The target was an Lrp/AsnC family transcriptional regulator from the TACK group of archaea, and the sequence used may be only one domain of it. Proteins of this family control transcription in bacteria and archaea. No experiment stands behind this page: structures and binding effects alike are computational predictions.

Target sequence: MVVKAYILVTLTPGSERKVCRKIAENEEVVEVSELYGEYDALLQVRVSNLRELDTFITDKIRSLPDVYLTSTMIVAKQYKGDR

The starting design was a 66-residue minibinder made of helices.

Starting sequence: MSKREKKRIIDKIKYYMQELKDSGKEKYVPKIEKLLKKFEKAKKNDELQELYKKMLYNATTFLLAQ

Folding the sequences together gives this model.
Amino acid sequence: MVVKAYILVTLTPGSERKVCRKIAENEEVVEVSELYGEYDALLQVRVSNLRELDTFITDKIRSLPDVYLTSTMIVAKQYKGDR
Amino acid sequence: MSKREKKRIIDKIKYYMQELKDSGKEKYVPKIEKLLKKFEKAKKNDELQELYKKMLYNATTFLLAQ
């Protein structure tokens, strides 16, 4: 079983490259996109279950000092995407 | 809108303005700076949100312009 999620984050202004590179080091992270707009980055993550998703967000994302807000959207169904 | 979020937005728009300056697009900065001054003075949440959307639209459009 695979849980796929998208996480929108807001960051301390000016920290975007540093934080995005750090987030990208995590095995759970399929992709990190630095964004212009209301949010500063979009994370695509893949984990085995919801408990692991929560642990990952808490321990690897929200633990970073430059991460201000996170908004998690769990994928219900994918069309075209990876398969 | 909290004081913390208002401060973060001000700093974010300042970073976008600096990026415009650094990329040779400084001619667009005055329009965004005018909106930022209005945002700094605004008190009502609806006005703050409207000005934020305008600043985002202008700054990101100019950052992507040729």
């Amino acid at each position: 079983m695979v849980v796929k999620a998208y996480i929108l984050v807001t960051l301390t202004p000016g920290s975007e490259r540093k934080v995005c590179r750090k987030i990208a080091e995590n095995e759970e992270v399929v992709e990190v996109s630095e964004l212009y707009g209301e949010y500063d980055a979009l994370l695509q993550v893949r984990v085995s279950n919801l408990r692991e998703l929560d642990t990952f967000i808490t321990d690897k994302i929200r633990s970073l000092p430059d991460v201000y807000l996170t908004s998690t959207m769990i994928v219900a169904k994918q069309y075209k995407g990876d398969r | 809108m909290s004081k913390r979020e208002k401060k973060r937005i001000i700093d974010k728009i300042k970073y976008y303005m600096q990026e415009l300056k650094d990329s040779g697009k400084e001619k667009y900065v005055p329009k965004i700076e005018k909106l930022l001054k209005k945002f700094e003075k605004a008190k009502k949440n609806d006005e703050l949100q409207e000005l934020y959307k305008k600043m985002l639209y202008n700054a990101t459009t100019f950052l992507l312009a040729q």

The binder's first helix lay across the target and made most of the contacts, and its third helix added a greasy edge. The target offered two kinds of surface. One was formed by strand residues Thr10, Leu11, Asp40 and Tyr68, the other by loop residues Pro13, Gly14 and Leu35 to Tyr39.

At one end of helix 1, binder Arg4 and Glu5 rested on the target's Tyr68. Binder Arg8 packed on Thr10, Pro13 and Tyr68 and formed a salt bridge with Asp40. Binder Asp11 touched Pro13, and Tyr15 covered Pro13 and Gly14. Binder Lys12 packed on Pro13, paired with Asp40 and hydrogen-bonded to the backbone of Gly37 and Glu38.

Further along, binder Tyr16 packed on the target's Tyr36 and hydrogen-bonded to the Gly37 backbone, while Glu19 hydrogen-bonded to Tyr36. From helix 3, binder Thr60, Leu63 and Leu64 packed on Tyr36, and Leu56 on Gly37 and Glu38.

Below, "the parent sequence" means the best design up to that point.

Design 1: Lys12 and Leu63

This design carried lysine 12 to histidine and leucine 63 to isoleucine, and the predicted consequence was much worse binding. Lys12 had held Asp40 and two backbone positions of the target's loop; His12 kept only a hydrogen bond to Asp40. Ile63 still packed on Tyr36, but binder Arg8 lost its salt bridge to Asp40 and its contact with Pro13. Histidine is shorter than lysine and mostly uncharged, which probably weakened the hold on Asp40. The parent sequence was unchanged.

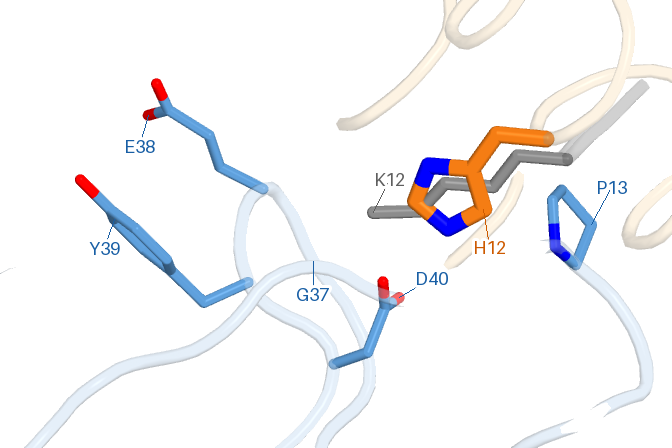
Lysine 12 to histidine, with the old side chain in gray, the new one in orange and target residues Pro13, Gly37, Glu38, Tyr39 and Asp40 in blue. These views use one predicted model apiece and draw its polar contacts as dashes; some don't hold up in repeat predictions, and the text doesn't count them.

Design 2: Lys12 and Glu19

After lysine 12 to valine and glutamate 19 to valine, predicted binding of the target deteriorated badly. Both original side chains made polar contacts, Lys12 with Asp40 and the loop backbone, Glu19 with Tyr36. The model could not place the variant reliably, so its new contacts cannot be read. Valine can neither carry charge nor hydrogen-bond through its side chain, a likely handicap at both positions. Neither mutation was kept.

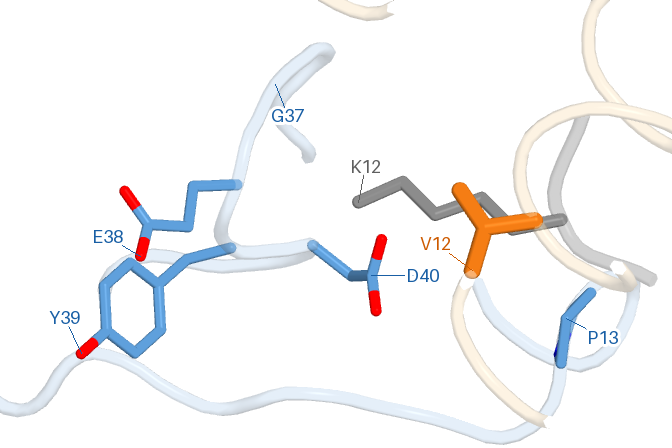
Lysine 12 to valine, near target residues Pro13, Gly37, Glu38, Tyr39 and Asp40.

Design 3: Lys12 and Glu19 again

Predicted binding strength for the variant with lysine 12 to arginine and glutamate 19 to tryptophan seemed far lower than for the parent sequence. Arginine kept the positive charge facing the target's Asp40, while tryptophan replaced a small acid with a bulky ring beside Tyr36. No dependable placement came out of the model. If Arg12 contributed to the loss, positive charge alone was not enough there, but the pair cannot be separated. The parent sequence stayed in place.

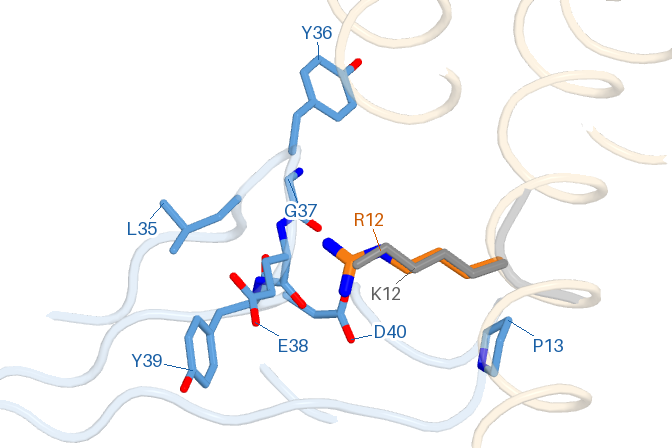
Lysine 12 to arginine, laid onto the earlier design's pose, with target residues Pro13, Leu35, Tyr36, Gly37, Glu38, Tyr39 and Asp40.

Design 4: Arg8 and Thr60

Here arginine 8 to tyrosine was combined with threonine 60 to isoleucine, and binding was predicted to improve. Tyr8 still packed on the target's Thr10, Pro13 and Tyr68, and exchanged the salt bridge with Asp40 for a hydrogen bond. Ile60 stayed against Tyr36, while binder Lys12 lost its packing on Pro13. An aromatic ring at 8 and a greasier side chain at 60 both plausibly suit these surfaces, though their shares are unknown. Both mutations entered the parent sequence.

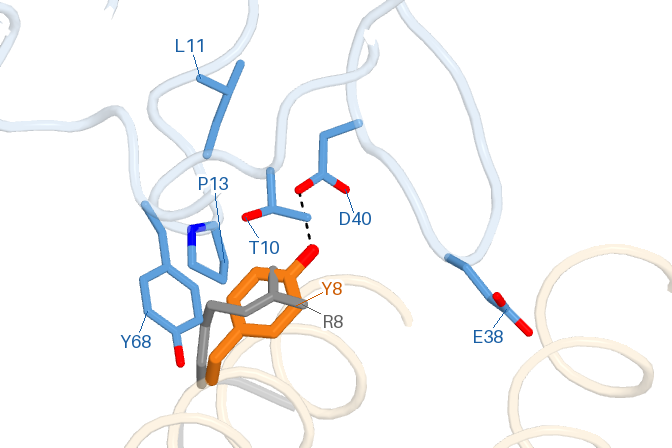
Arginine 8 to tyrosine, near target residues Thr10, Leu11, Pro13, Glu38, Asp40 and Tyr68.

Design 5: Asp11 and Tyr16

With aspartate 11 to tyrosine and tyrosine 16 to glutamine in place, predicted binding fell sharply. Tyr11 still packed on the target's Pro13, and binder Tyr8 gained a hydrogen bond to the Leu11 backbone. Gln16, however, kept no lasting contact, where Tyr16 had covered Tyr36 and bonded to the Gly37 backbone. Binder Glu19 and Leu63 also lost their contacts with Tyr36. Glutamine has no aromatic ring to lay against Tyr36, which may explain part of the loss. Neither mutation was carried forward.

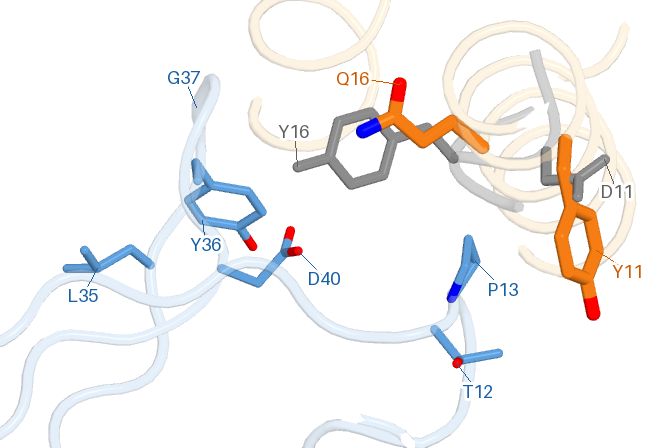
Tyrosine 16 to glutamine and aspartate 11 to tyrosine, with target residues Thr12, Pro13, Leu35, Tyr36, Gly37 and Asp40.

Design 6: Arg4, Tyr8 and Tyr52

Predicted binding strength for the variant with arginine 4 to glutamine, tyrosine 8 to threonine and tyrosine 52 to aspartate seemed far below that of the parent sequence. Arg4 had rested on the target's Tyr68, Tyr8 had bridged Thr10, Pro13, Tyr68 and Asp40, and Tyr52 had only grazed Gly37 and Glu38. The variant's pose was too uncertain to show what replaced them. Threonine is much smaller than tyrosine and has no ring, so lost packing at 8 is a reasonable suspicion. The parent sequence stood.

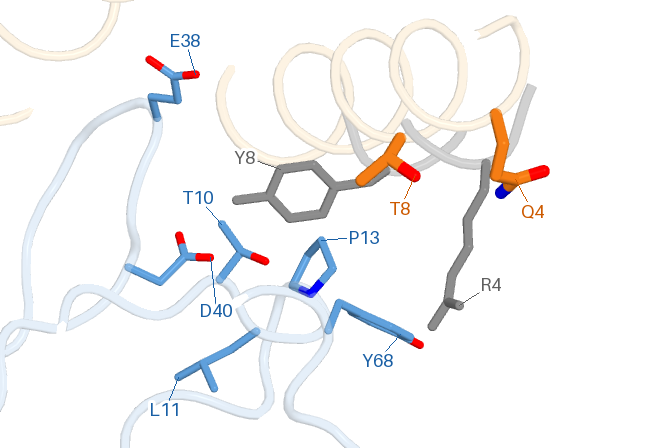
Tyrosine 8 to threonine and arginine 4 to glutamine, near target residues Thr10, Leu11, Pro13, Glu38, Asp40 and Tyr68.

Design 7: Asp11 and Lys12

The mutations were aspartate 11 to threonine and lysine 12 to glutamate, and their predicted effect was a large loss of binding. Asp11 had packed on the target's Pro13; Lys12 had formed the salt bridge with Asp40 and bonds to the Gly37 and Glu38 backbone. The new pose was not trustworthy. Glu12 would set a negative charge near the negative Asp40, so repulsion is a likely contributor. Both mutations were dropped.

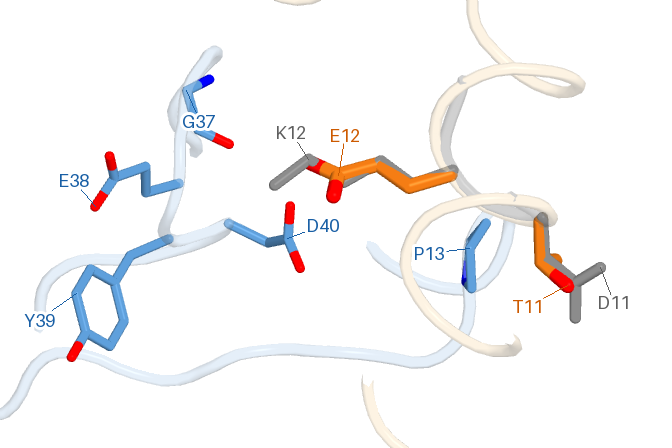
Lysine 12 to glutamate and aspartate 11 to threonine, laid onto the earlier design's pose, with target residues Pro13, Gly37, Glu38, Tyr39 and Asp40.

Design 8: Lys31 and Ile60

After lysine 31 to methionine and isoleucine 60 to alanine, predicted binding was much poorer. Position 31, on helix 2, had no lasting contact with the target before or after. Ala60 still touched Tyr36, but two neighbours lost hydrogen bonds: binder Tyr16 to the Gly37 backbone and binder Glu19 to Tyr36. Alanine is smaller than isoleucine and probably covered Tyr36 less well. The parent sequence kept Lys31 and Ile60.

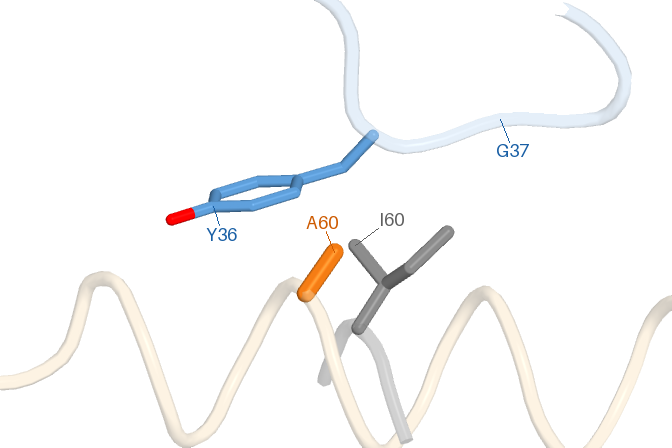
Isoleucine 60 to alanine, near target residues Tyr36 and Gly37.

Design 9: Glu5, Ile13 and Gln49

Predicted binding strength for the variant with glutamate 5 to threonine, isoleucine 13 to phenylalanine and glutamine 49 to lysine seemed higher than for the parent sequence. The backbone at position 5 kept its hydrogen bond to the target's Tyr68, and the Thr5 side chain added another. Positions 13 and 49 had no lasting target contact in either version. The extra bond may have helped, but the other two mutations cannot be ruled out as contributors. All three joined the parent sequence.

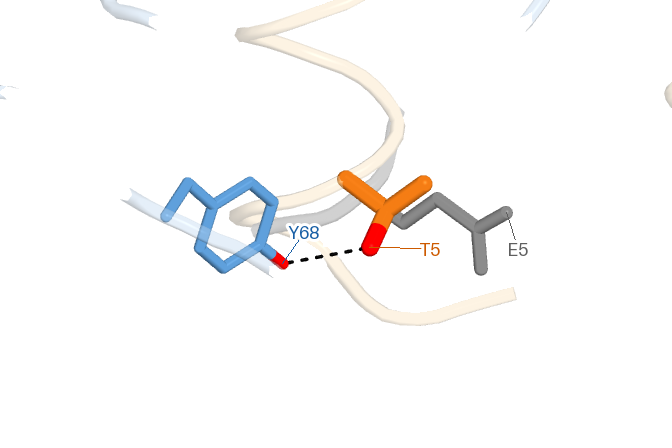
Glutamate 5 to threonine, beside target residue Tyr68.

Design 10: Arg4 and Tyr15

This design held arginine 4 to methionine and tyrosine 15 to alanine, and the model expected far weaker binding. Arg4 had packed on the target's Tyr68, and Tyr15 on Pro13 and Gly14. The altered complex had no reliable pose. Alanine lacks the ring that had covered Pro13 and Gly14, so lost packing is a likely factor. The parent sequence was retained.

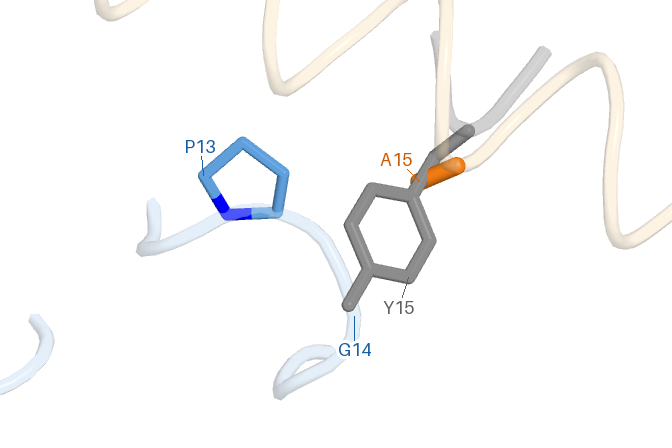
Tyrosine 15 to alanine, near target residues Pro13 and Gly14.

Design 11: Glu50 and Ile60

With glutamate 50 to lysine and isoleucine 60 to serine, predicted binding dropped a long way. Position 50 did not contact the target in either version. Ser60 only grazed Tyr36, where Ile60 had packed firmly. Binder Asp11 lost Pro13, Tyr16 its bond to the Gly37 backbone, and Glu19 its packing on Tyr36. Serine is small and polar, probably a poor cover for an aromatic ring. Neither mutation was adopted.

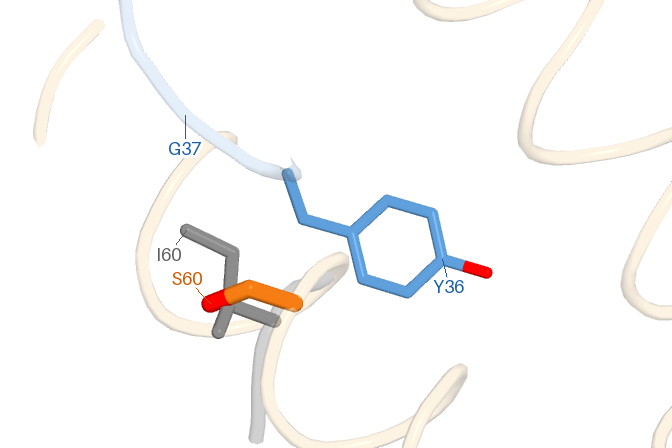
Isoleucine 60 to serine, near target residues Tyr36 and Gly37.

Design 12: Ser2, Thr5 and Tyr52

Predicted binding strength for the variant with serine 2 to isoleucine, threonine 5 to methionine and tyrosine 52 to histidine seemed far lower than for the parent sequence. Met5 gave up both hydrogen bonds to the target's Tyr68 and packed on Leu69 instead. Ile2 lost the faint touch Ser2 had made on Tyr68, and His52 met Glu38 less closely than Tyr52 had. Binder Arg4, Lys12 and Glu19 each lost a contact as well. Methionine's side chain cannot replace threonine's hydroxyl bond, which may be part of the cause. The parent sequence remained.

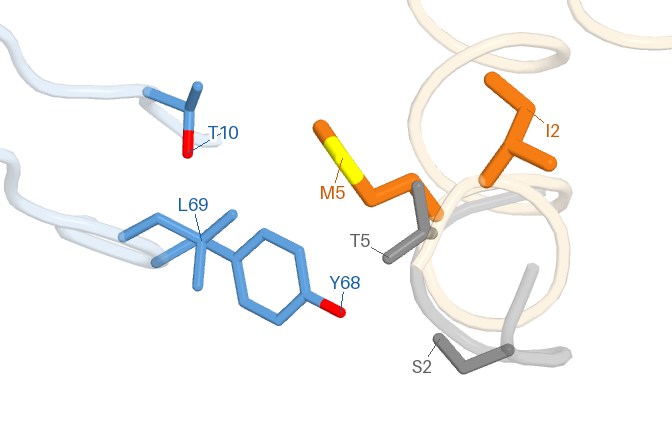
Threonine 5 to methionine and serine 2 to isoleucine, near target residues Thr10, Tyr68 and Leu69.

Design 13: Tyr8, Tyr52 and Ile60

Tyrosine 8 to phenylalanine, tyrosine 52 to leucine and isoleucine 60 to threonine were made together, and binding was predicted to suffer heavily. Tyr8 had combined packing with a hydrogen bond to the target's Asp40, Tyr52 had packed on Glu38, and Ile60 on Tyr36. No pose could be relied on for the variant. Phenylalanine keeps the ring but lacks the hydroxyl, so the bond to Asp40 was presumably lost. None of the three was kept.

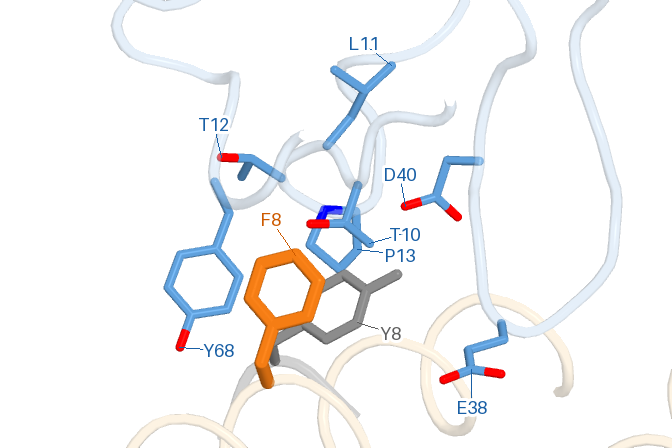
Tyrosine 8 to phenylalanine, near target residues Thr10, Leu11, Thr12, Pro13, Glu38, Asp40 and Tyr68.

Design 14: Arg4 and Thr5

After arginine 4 to leucine and threonine 5 to valine, predicted binding declined severely. Arg4 had packed on the target's Tyr68 and Thr5 had hydrogen-bonded to it; Leu4 and Val5 merely brushed it. On helix 3, binder Leu56 also lost Glu38. Valine is close to threonine in size but has no hydroxyl, so the missing side-chain bond probably mattered. The parent sequence kept Arg4 and Thr5.

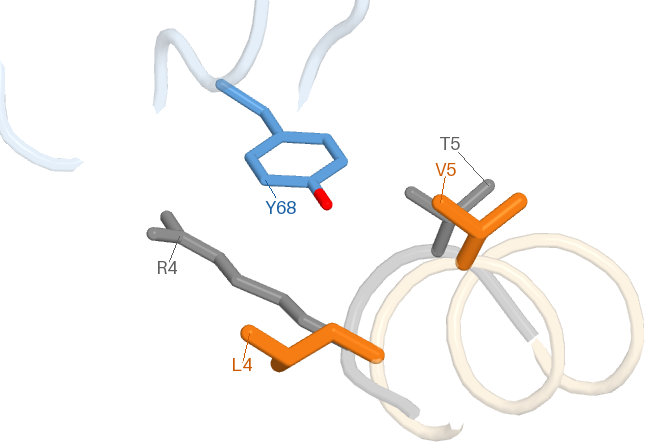
Threonine 5 to valine and arginine 4 to leucine, beside target residue Tyr68.

Design 15: Tyr8 and Ile60

Predicted binding strength for the variant with tyrosine 8 to arginine and isoleucine 60 to threonine seemed far lower than for the parent sequence. Arg8 packed on the same Thr10, Pro13 and Tyr68 and regained the salt bridge with Asp40, and Thr60 still touched Tyr36. The losses lay nearby: the backbone bond from Thr5 to Tyr68 and the Lys12 bond to the Glu38 backbone. Threonine is less greasy than isoleucine, a possible factor, but the contacts explain the size of the drop only in part. Both positions stayed as they were.

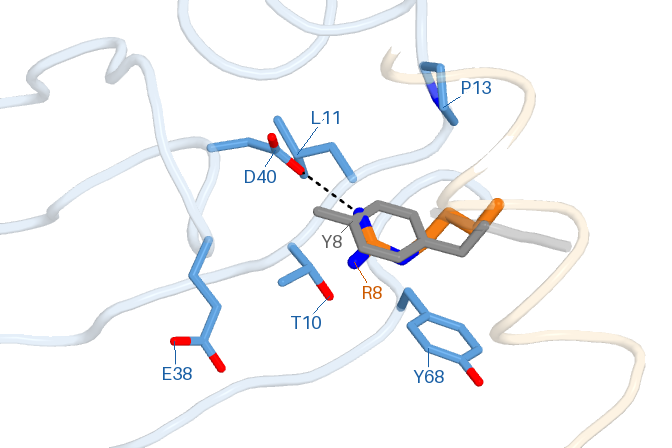
Tyrosine 8 to arginine, near target residues Thr10, Leu11, Pro13, Glu38, Asp40 and Tyr68.

Design 16: Glu47 and Tyr57

Glutamate 47 to lysine and tyrosine 57 to aspartate were introduced on helix 3, and the prediction was for better binding. Neither position had a lasting contact with the target, before or after. The contacts therefore do not explain the gain, nor show which mutation mattered. Both were added to the parent sequence.

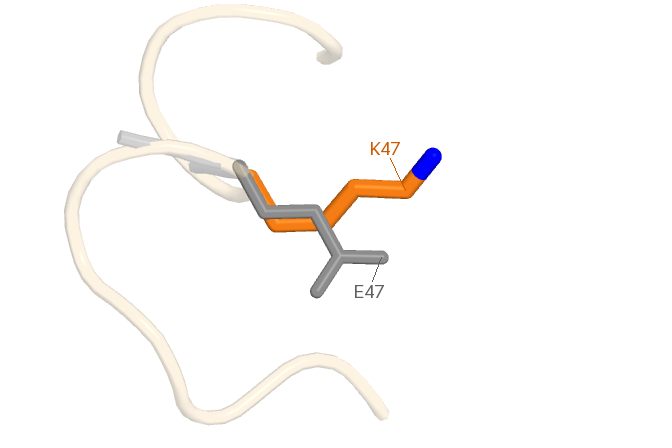
Glutamate 47 to lysine, with no target residue close enough to be drawn.

Design 17: Lys12, Glu19 and Ile60

With lysine 12 to arginine, glutamate 19 to aspartate and isoleucine 60 to lysine, predicted binding collapsed. Lys12 had bonded to the target's Asp40 and the Gly37 backbone, while Glu19 and Ile60 had both packed on Tyr36. The variant could not be placed with confidence. Lysine at 60 put a charge where a greasy side chain had covered an aromatic ring, a probable handicap. The parent sequence was left alone.

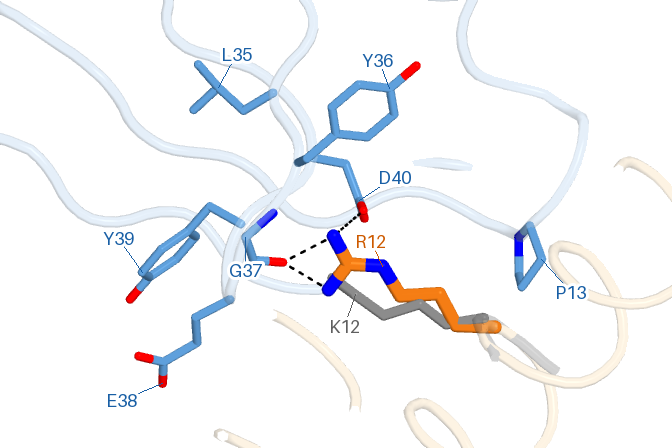
Lysine 12 to arginine, near target residues Pro13, Leu35, Tyr36, Gly37, Glu38, Tyr39 and Asp40.

Design 18: Tyr8 and Asp11

Predicted binding strength for the variant with tyrosine 8 to arginine and aspartate 11 to glutamate seemed lower than for the parent sequence, a plain loss but not a drastic one. Arg8 formed a salt bridge with the target's Asp40 and a new bond to the Leu11 backbone. Glu11 still packed on Pro13, and binder Lys12 packed there too. With so much kept or gained, the contacts do not account for the decline. Neither mutation was carried on.

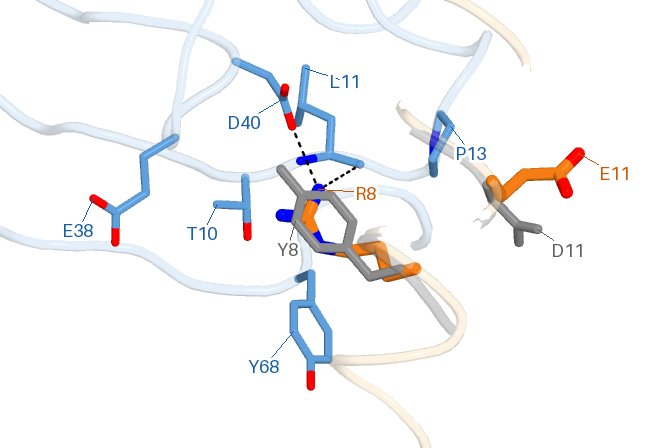
Tyrosine 8 to arginine and aspartate 11 to glutamate, near target residues Thr10, Leu11, Pro13, Glu38, Asp40 and Tyr68.

Design 19: Lys12 and Tyr52

This design paired lysine 12 to asparagine with tyrosine 52 to histidine, and much weaker binding was predicted. Lys12 had held the target's Asp40 and the Gly37 backbone, whereas Tyr52 had only skimmed Gly37 and Glu38. The model offered no dependable pose. Asparagine is shorter and uncharged, so it could not have restored the salt bridge. The parent sequence stood unchanged.

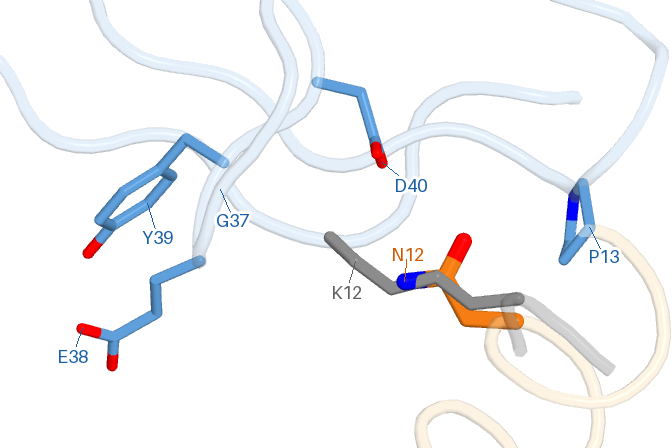
Lysine 12 to asparagine, near target residues Pro13, Gly37, Glu38, Tyr39 and Asp40.

The best design

The best design overall was Design 16. It combined Tyr8 and Ile60, then Thr5, Phe13 and Lys49, and finally Lys47 and Asp57, and it was predicted to bind far better than the starting design.

Final sequence: MSKRTKKYIIDKFKYYMQELKDSGKEKYVPKIEKLLKKFEKAKKNDKLKELYKKMLDNAITFLLAQ

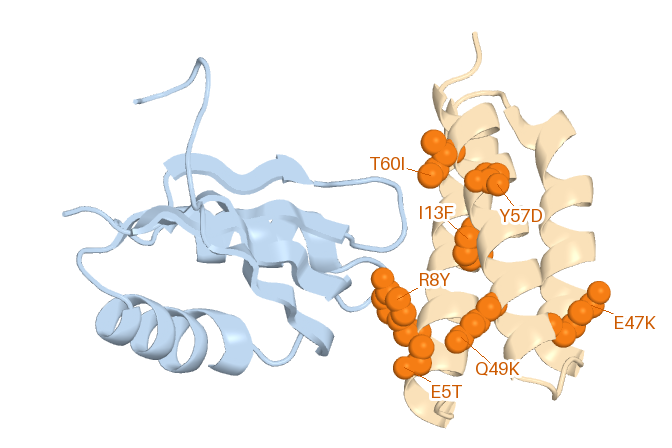
The whole final complex, with the target in pale blue, the binder in pale orange and the side chains that differ from the start as orange spheres.

What this target wants from a binder

The predictions favored a first helix that meets the target's strands and loops with a specific side chain at nearly every contact. Most mutations were tested in company, so these lessons are strong hints rather than isolated effects.

Position 12 favored lysine, which reached both Asp40 and the loop backbone. Histidine, valine, arginine, glutamate and asparagine all appeared in much weaker designs, so a positive charge alone did not seem sufficient.

Position 8 favored tyrosine, with a ring for Thr10, Pro13 and Tyr68 and a hydroxyl for Asp40. Designs with threonine, phenylalanine or arginine there all fell behind, although arginine kept most of the contacts.

Position 60 favored a greasy, branched side chain against Tyr36. Alanine, serine, threonine and lysine all came with large losses. Leu56, Leu63 and Leu64 extended this greasy edge; only Leu63 was varied, alongside a change at Lys12.

Near Tyr68, the predictions favored Arg4 for packing and Thr5 for hydrogen bonding; greasy replacements at either position are best avoided. Tyr15 and Tyr16 supplied rings for the Pro13 to Gly14 turn and for Tyr36, and Glu19 supplied a polar contact to Tyr36. Changes at all three coincided with large losses. Asp11 is best left alone, since even glutamate, which kept the Pro13 contact, came with a decline.

Positions away from the interface still deserve attention. Changes at 13 and 49, and later at 47 and 57, accompanied predicted gains without touching the target, for reasons the contacts do not reveal.